The surface our binder covered was mostly helical, with small alanines and glycines lying among charged side chains. It belonged to a DUF1542 domain-containing protein from Streptococcus pseudopneumoniae, and the sequence may be just one domain of it.

The target: RDAQQGGERAIQNVGQTGVAKPTAQHALEDAAQRKRDAIDQDKGLIDTEKQAAKEKVNEALEAAKRTLQDATNEDGIRDAQQGGERAIQNVGQTGVAKPTAQ

The starting antibody Fv: VH: DVQLQESGPGLVKPSQSLSLTCTVTGYSITSGGSWNWIRQFPGNELEWMGYIRSSGNTNYNPSLKSRISITRDTSKNQFFLQLNPVTTEDTATYYCARFDQREMGLAYWGQGTLVTVSA VL: DIKMTQSPSLMSASPGEKVTMTCSASSSVVFFYWYQQKPRSSPKPWIYLANILASGVPARFSGSGSGTSYSLTISSMEAEDAATYYCQQSSFSLSTFGAGTKLEIK

Computed backbone of the complex, before any changes:
Amino acid sequence: RDAQQGGERAIQNVGQTGVAKPTAQHALEDAAQRKRDAIDQDKGLIDTEKQAAKEKVNEALEAAKRTLQDATNEDGIRDAQQGGERAIQNVGQTGVAKPTAQ
Amino acid sequence: DVQLQESGPGLVKPSQSLSLTCTVTGYSITSGGSWNWIRQFPGNELEWMGYIRSSGNTNYNPSLKSRISITRDTSKNQFFLQLNPVTTEDTATYYCARFDQREMGLAYWGQGTLVTVSA
Amino acid sequence: DIKMTQSPSLMSASPGEKVTMTCSASSSVVFFYWYQQKPRSSPKPWIYLANILASGVPARFSGSGSGTSYSLTISSMEAEDAATYYCQQSSFSLSTFGAGTKLEIK
């Protein structure tokens, strides 16, 4: 059963591991899709750079799903979602200033 | 406040088994993350040995796969390293460490325990 | 089988100098980390995910890089920064460390 919307999560309101995981997984998948979309819209990247960055997003997403599946309580699920979202957003970060800062 | 502490014998003879315990306080080893063993050789080289995830699933460095076992006792909040058989090349400082899924990294390390393998 | 190569193996810096050390991977890595280790101590997490400072790490430290090439920079060297720094890659199936860069104060 797929997680649907926040209303279903609120209805269950108990920290049962199996139910909360589908919601967290959908949040991670949504974050990855938004990041891939942002990469596709980045005018500073050529096609090969866009593809490489999207592959890193997919790898971060798969790692996040693995940590999520290992969680056994609400704190573990929340932590896995937060860590995964951070890793996804961090794809493409460098110590070199982006050209748009110029 | 998560803390990890290694314990076990400091001297092991070649061809015998090395057994170490990591005792964890401040966080349940079943709640999340993965529980890792890392060793540091006398030349300061670090080697990741393997982990047991909070789910109980294990993954091992291929170089050690035939000799390593990582297990746990959830009632004592401990996880264990067994390396069998050992040679003098297994002399190292052994660390246990927790991969923290919030940080997405090895955020907590024990202080390490030296194990010497010597006849 | 990803080999991590740190450079230089040994370096010195005077207080106030900018320090840059590098770590290269034999192939693209999934996750990248830096650790600081002082004598008789365990490695301490220093930089997560290539560029996120661990709690308590001074703002003079920064990390950068992607793909196969990574660096750690100290904008202004302080005596307490003398340590050995290790890089690490992780893919959840295998993790490997670099051999370390020993940083000394002049």
């Amino acid at each position: 059963r797929d997680a649907q919307q926040g209303g279903e999560r609120a209805i269950q309101n108990v920290g049962q591991t199996g139910v909360a995981k589908p919601t967290a997984q959908h949040a991670l998948e949504d974050a990855a899709q938004r990041k891939r979309d942002a990469i596709d819209q980045d005018k500073g990247l050529i096609d090969t750079e866009k593809q490489a960055a999207k592959e890193k997003v997919n790898e971060a997403l798969e790692a996040a799903k693995r940590t999520l599946q290992d969680a056994t309580n609400e704190d573990g699920i929340r932590d896995a979602q937060q860590g995964g979202e951070r890793a996804i957003q961090n794809v493409g970060q460098t110590g070199v200033a982006k050209p748009t800062a110029q | 406040d998560v803390q990890l502490q290694e314990s076990g014998p400091g001297l092991v003879k070649p061809s015998q088994s090395l057994s170490l315990t990591c005792t964890v306080t401040g966080y349940s080893i079943t709640s999340g993350g993965s529980w890792n063993w890392i060793r540091q050789f006398p030349g300061n080289e670090l080697e990741w040995m393997g982990y047991i995830r909070s789910s109980g699933n294990t993954n091992y460095n291929p170089s050690l796969k035939s000799r390593i076992s990582i297990t746990r006792d959830t009632s004592k909040n401990q996880f264990f390293l067994q390396l069998n058989p050992v040679t003098t090349e297994d002399t190292a400082t052994y660390y246990c460490a927790r991969f923290d899924q919030r940080e997405m990294g090895l955020a907590y390390w024990g202080q390490g325990t030296l194990v010497t393998v010597s006849a | 089988d990803i080999k991590m190569t740190q450079s230089p193996s040994l370096m010195s810096a005077s207080p106030g100098e900018k320090v840059t050390m590098t770590c290269s991977a034999s192939s693209s890595v999934v996750f990248f980390y830096w650790y600081q280790q002082k004598p008789r101590s365990s490695p301490k997490p220093w930089i997560y995910l290539a560029n996120i400072l661990a709690s308590g790490v001074p703002a003079r430290f920064s990390g950068s890089g992607s793909g196969t090439s990574y660096s750690l920079t100290i904008s202004s060297m302080e005596a307490e920064d003398a340590a050995t720094y290790y890089c690490q890659q992780s893919s959840f199936s295998l993790s490997t460390f670099g051999a370390g860069t020993k940083l000394e104060i002049k």

Every structure here was predicted, and the effect of each mutation was computed rather than measured. I'll mark heavy-chain residues H: and light-chain residues L:, numbered sequentially along each chain, and leave target residues unprefixed.

In the starting model, the heavy chain lay over Thr67, Asp70, Asp79 and Gly83, with salt bridges from H:Arg53 to Asp70 and from H:Glu103 to Arg86. The light chain covered Ala60, Ala63 and Ala87 and hydrogen-bonded to Asn90. This design was our first lead.

We began with H:Q101F in CDR-H3, where the glutamine rested against Thr67, Asp79 and Ala80. Once this mutation was made, the binder was predicted to bind more loosely. The ring kept those neighbours and reached Asp70 and Ala71, but L:Leu49 lost its backbone hydrogen bond to Asn90. A greasy ring may be a poor fit between aspartates, however much it touches. We kept the glutamine.

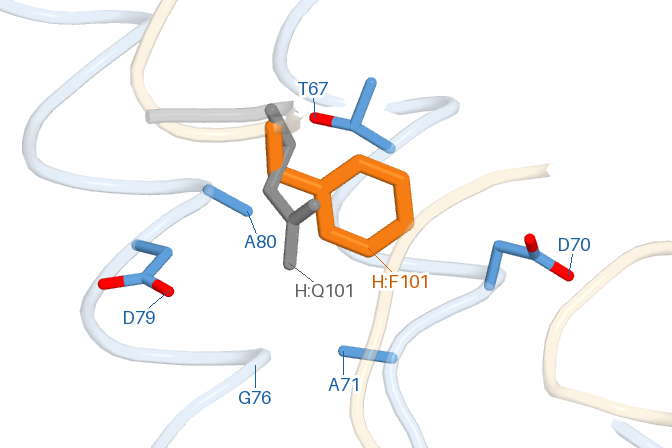
H:Q101F near Thr67, Asp70, Asp79 and Ala80, with the old side chain gray, the new one orange and target residues blue. Throughout, dashed lines are the polar contacts of just the one model drawn; the text follows the consensus of the predictions, so the two can differ.

Along the same loop came H:M104L, replacing a methionine that lay against Gly83. The leucine form was predicted to grip far less tightly, and was dropped. No reliable pose emerged, so I can only suggest a reason: glycine leaves a helix backbone exposed, and a slim, flexible methionine may settle against it better than a branched leucine.

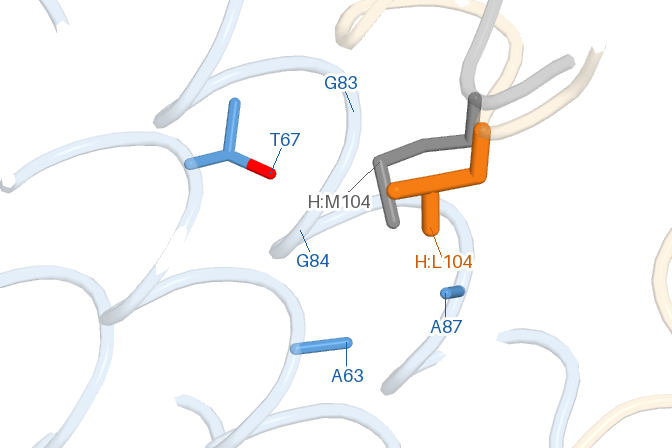
H:M104L with Thr67, Gly83, Gly84 and Ala87.

In CDR-L2, L:I52S replaced an isoleucine that leaned on Arg86. When we put it in, predicted affinity fell steeply, and the binder could not be placed with confidence. Arginine has a hydrocarbon stem beneath its charge, and serine was probably too small and polar to cover it. The isoleucine stayed.

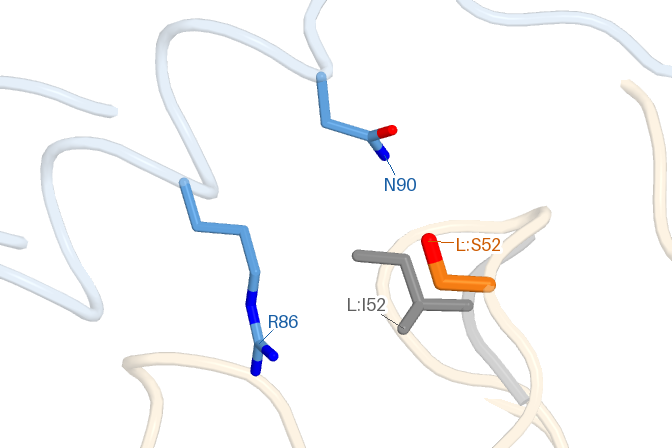
L:I52S laid onto the earlier design's pose, beside Arg86 and Asn90.

Next came H:Y51F+H:R102E. The CDR-H2 tyrosine had no consistent target contact, while the CDR-H3 arginine lay against Asp79 and made a backbone hydrogen bond to Arg86. With both changes, the modelled binding was far looser, and we discarded the pair. There was no trustworthy pose to inspect. Glutamate beside Asp79 could bring charge repulsion, but the missing tyrosine hydroxyl may also have mattered.

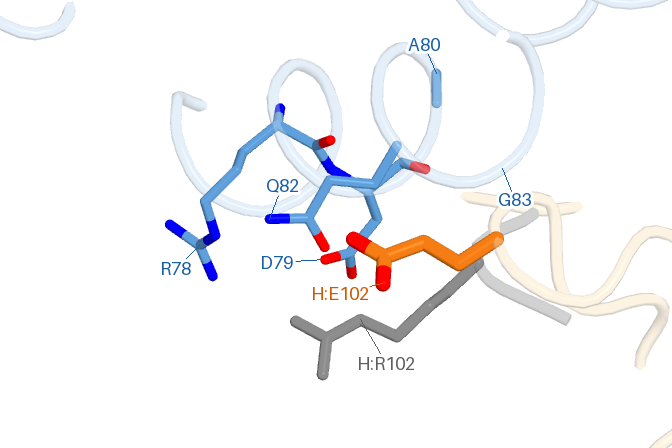
H:R102E laid onto the earlier design's pose, near Asp79, Gln82 and Gly83.

L:L49F enlarged a CDR-L2 leucine that touched Ala87 and made the backbone hydrogen bond to Asn90. This form was expected to grip about as tightly as the current lead. The ring lay on Arg86 and Ala87, and H:Met104 picked up Ala63 and Thr67, but the hydrogen bond disappeared. The gains and the loss may have cancelled, and we did not carry it forward.

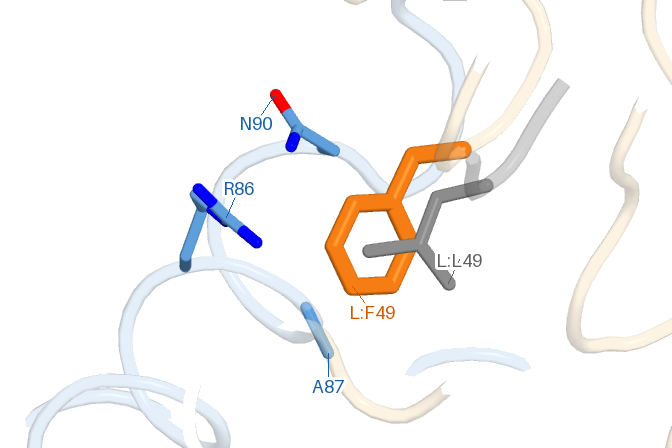
L:L49F with Arg86, Ala87 and Asn90.

Then we tried H:G33S+H:S54V. The CDR-H1 glycine made no regular contact, and the CDR-H2 serine hydrogen-bonded to the backbone of Asp70. When these went in, computed affinity rose, and this variant became the current lead. H:Val54 sat against Asp70, H:Ser33 just grazed it, and H:Phe99 met Thr67, although the hydrogen bonds from H:Thr30 to Thr72 and from H:Ser55 to Asp70 were lost. A snugger fit around Asp70 may have outweighed those bonds, but neither mutation can be credited alone.

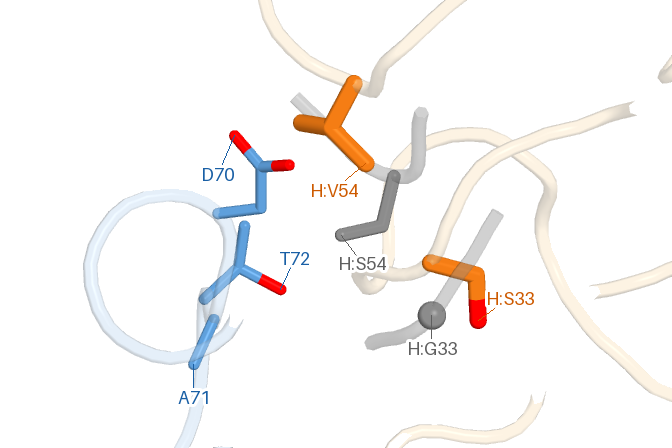
H:G33S+H:S54V beside Asp70, Ala71 and Thr72.

On this new background we revisited H:M104L, where the methionine now touched both Gly83 and Ala87. With the mutation in place, the binder was predicted to bind far more loosely. Leucine touched Thr67 and Gly83 but not Ala87, while H:Gln101 came off Ala80 and L:Phe31 off Ala60. That suggests its branched shape disturbed the seating of nearby loops. We kept methionine.

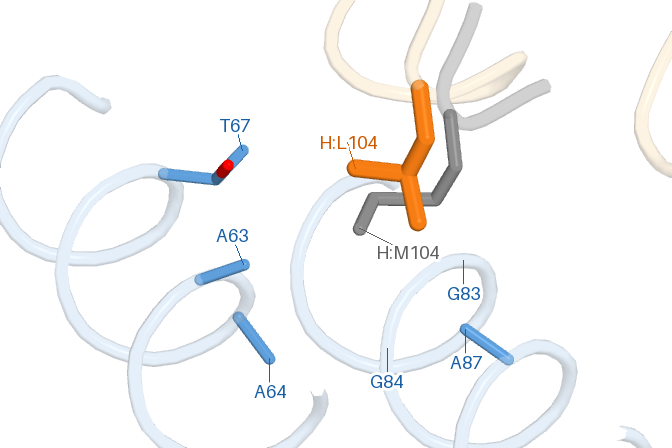
H:M104L with Thr67, Gly83 and Ala87.

L:I52S also returned, with the isoleucine still resting on Arg86. The serine form had a much weaker predicted grip and was set aside. Again there was no dependable pose, consistent with a need for bulk against that arginine which the heavy-chain changes had not relieved.

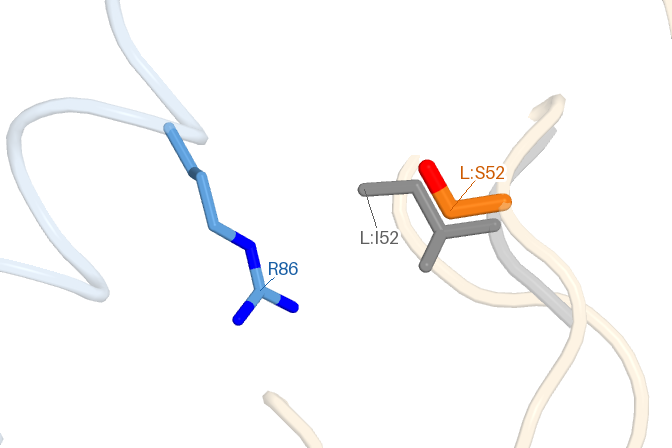
L:I52S laid onto the earlier design's pose, next to Arg86.

H:V54I+L:F31Y lengthened the valine on Asp70 and added a hydroxyl to the CDR-L1 phenylalanine covering Ala60, Ala63 and Ala87. When we introduced the pair, predicted affinity dropped sharply, so the current lead stood. Isoleucine still met Asp70, but tyrosine lost Ala60. H:Arg53 exchanged its packing against Arg66 for a hydrogen bond to that residue's backbone, and H:Phe99 left Thr67 as H:Gln101 left Ala80. Alanine side chains offer a hydroxyl no partner, which may explain the loss, though the larger isoleucine could also be responsible.

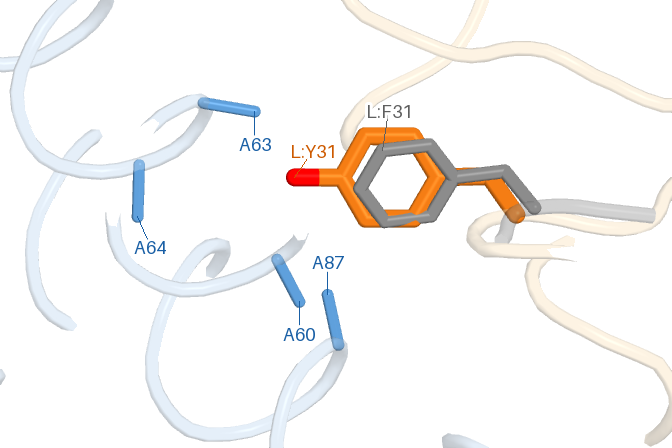
L:F31Y among Ala60, Ala63, Ala64 and Ala87.

H:R102K changed the arginine that lay on Asp79 and bonded through the backbone to Arg86. With this swap, the binder was computed to bind much as before. Lysine preserved both interactions, so a long, positive side chain seemed to be enough here. Having gained nothing, we retained arginine.

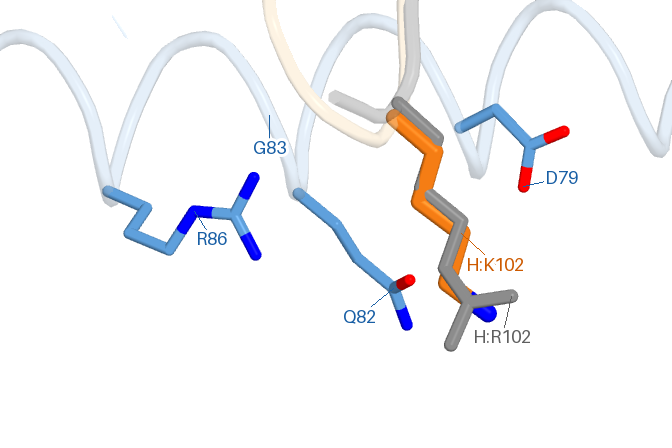
H:R102K with Asp79, Gln82, Gly83 and Arg86.

L:L49F+L:I52W put aromatic rings in place of the leucine at Ala87 and Asn90 and the isoleucine at Arg86. This form was predicted to grip about as tightly, leaving the current lead unchanged. Both rings lay on Arg86, and phenylalanine also touched Ala87 and Asn90, though without the hydrogen bond. H:Met104 gained Ala63, while contacts with Thr67, Ala80 and Ala60 were lost elsewhere. Unlike serine, tryptophan presumably kept the arginine covered, but the extra size brought no net benefit.

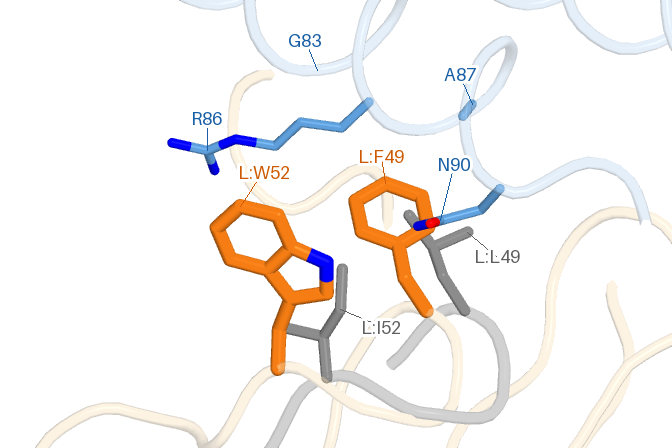
L:L49F+L:I52W around Arg86, Ala87 and Asn90.

Next was H:G32K+L:F92N. The CDR-H1 glycine only brushed Asp70, and the CDR-L3 phenylalanine lay against Ala63 and Arg66. When we put these in, modelled affinity fell, and neither was kept. Yet the new contacts looked attractive: lysine touched Gly76 and formed a salt bridge with Asp79, asparagine hydrogen-bonded to Arg66, and H:Thr30 regained its bond to Thr72. Losing the nonpolar cover on Ala63, or the glycine's flexibility, may have cost more than these supplied.

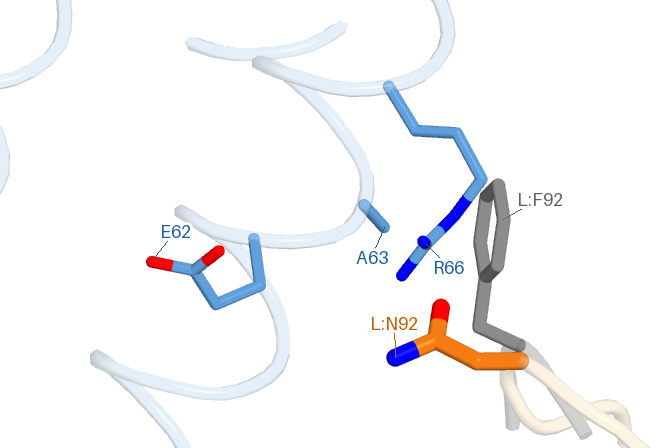
L:F92N beside Glu62, Ala63 and Arg66.

We then took H:G32K alone, replacing that same glycine at the edge of Asp70. With only this change, the binder was predicted to bind far more loosely, and the glycine stayed. The salt bridge to Asp79 formed again, but the pose shifted and H:Arg53 no longer packed against Arg66. So lysine was harmful by itself, perhaps because this loop needs glycine's small size or backbone freedom. The asparagine need not have caused the previous loss.

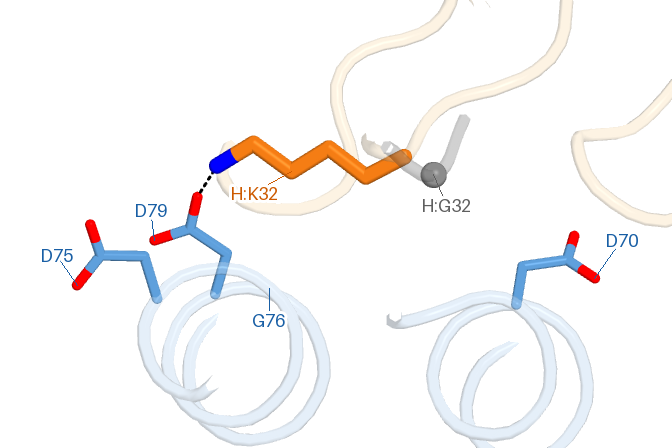
H:G32K near Asp70, Gly76 and Asp79.

H:R53W+H:Q101L made two polar positions hydrophobic. The CDR-H2 arginine lay against Asp70, forming a salt bridge, and against Arg66 despite their like charges. The glutamine touched Asp79 and Ala80. This form was expected to grip far less tightly, and we passed it over. Without a credible pose, the causes can't be separated, but tryptophan could not supply the salt bridge, and leucine, like phenylalanine earlier, would bring a greasy group near Asp79.

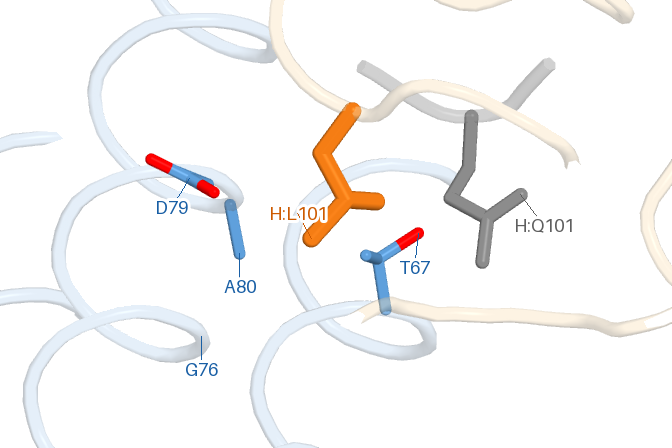
H:Q101L with Thr67, Gly76, Asp79 and Ala80.

L:F92M returned to the phenylalanine on Ala63 and Arg66. When we put methionine there, predicted affinity rose, and this variant became the current lead. It kept both neighbours, reached Glu62 and made a backbone hydrogen bond to Arg66, which also gained a hydrogen bond from H:Tyr51. A flexible, nonpolar chain probably followed the helix better than a rigid ring, letting both antibody chains engage the arginine.

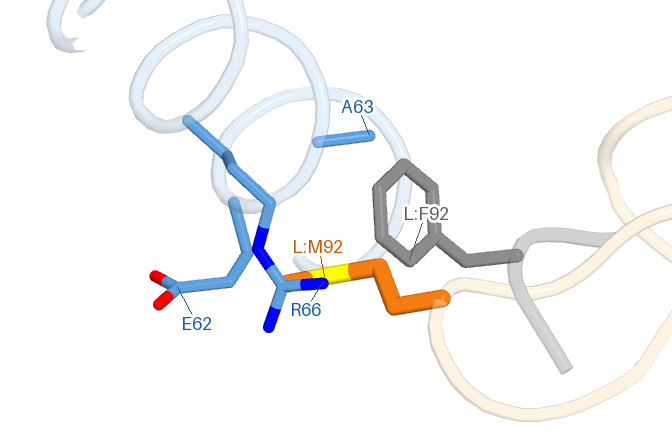
L:F92M against Glu62, Ala63 and Arg66.

Onto that lead went H:M104L+L:I52S, replacing the methionine on Gly83 and the isoleucine on Arg86. With the two combined, predicted binding was far looser, and the pair was rejected. No convincing pose was found. Each had been damaging alone, and the change in CDR-L3 apparently could not compensate.

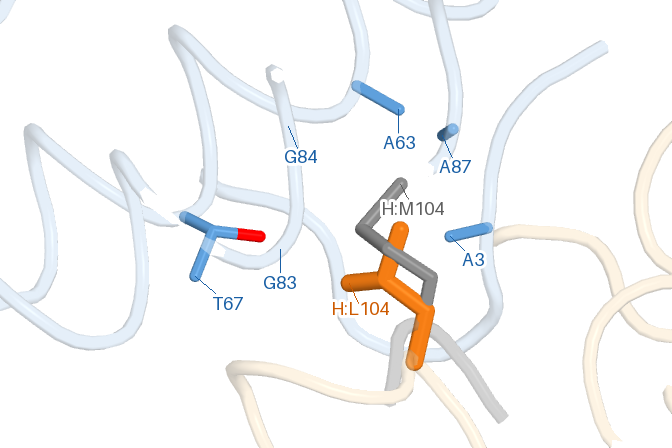
H:M104L with Ala63, Thr67, Gly83 and Ala87.

The best design overall therefore carried H:G33S+H:S54V+L:F92M. It was predicted to bind far better than the start, although its modelled interface was only moderately confident.

Its sequence: VH: DVQLQESGPGLVKPSQSLSLTCTVTGYSITSGSSWNWIRQFPGNELEWMGYIRVSGNTNYNPSLKSRISITRDTSKNQFFLQLNPVTTEDTATYYCARFDQREMGLAYWGQGTLVTVSA VL: DIKMTQSPSLMSASPGEKVTMTCSASSSVVFFYWYQQKPRSSPKPWIYLANILASGVPARFSGSGSGTSYSLTISSMEAEDAATYYCQQSSMSLSTFGAGTKLEIK

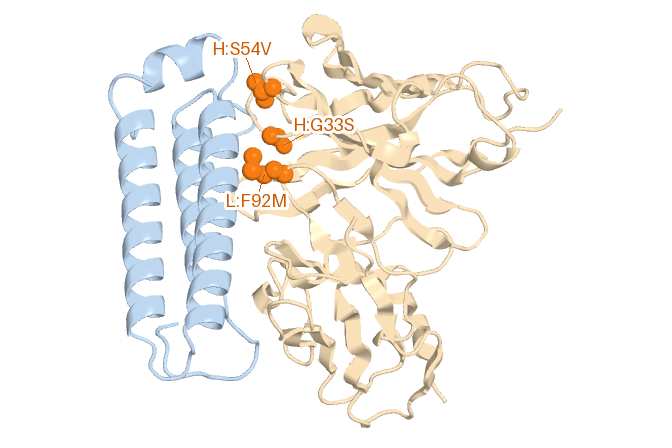
The final complex, with the target pale blue, the binder pale orange and the side chains that differ from the start shown as orange spheres.

So what did this target want? The predictions favored flexible, nonpolar side chains against its helices: methionine at H:104 over Gly83, and at L:92 along Glu62, Ala63 and Arg66. They favored hydrophobic bulk at L:52 against Arg86, while L:49 accepted leucine or phenylalanine. Around Asp70, they favored H:Ser33 and H:Val54 as a pair. Near Asp79, glutamine was preferred at H:101, and either arginine or lysine served at H:102. The best model also retained L:Phe31 on the alanines and the salt bridges from H:Arg53 and H:Glu103, though none of these was tested alone.

The predictions argued against leucine at H:104, serine at L:52, phenylalanine at H:101 and lysine at H:32. Tyrosine at L:31, isoleucine at H:54, phenylalanine at H:51, tryptophan at H:53, leucine at H:101 and glutamate at H:102 deserve caution too, but each appeared only in a pair. On this surface, the predictions favored side chains that fitted the helices closely, and an added salt bridge or a bigger ring was no guarantee of improvement.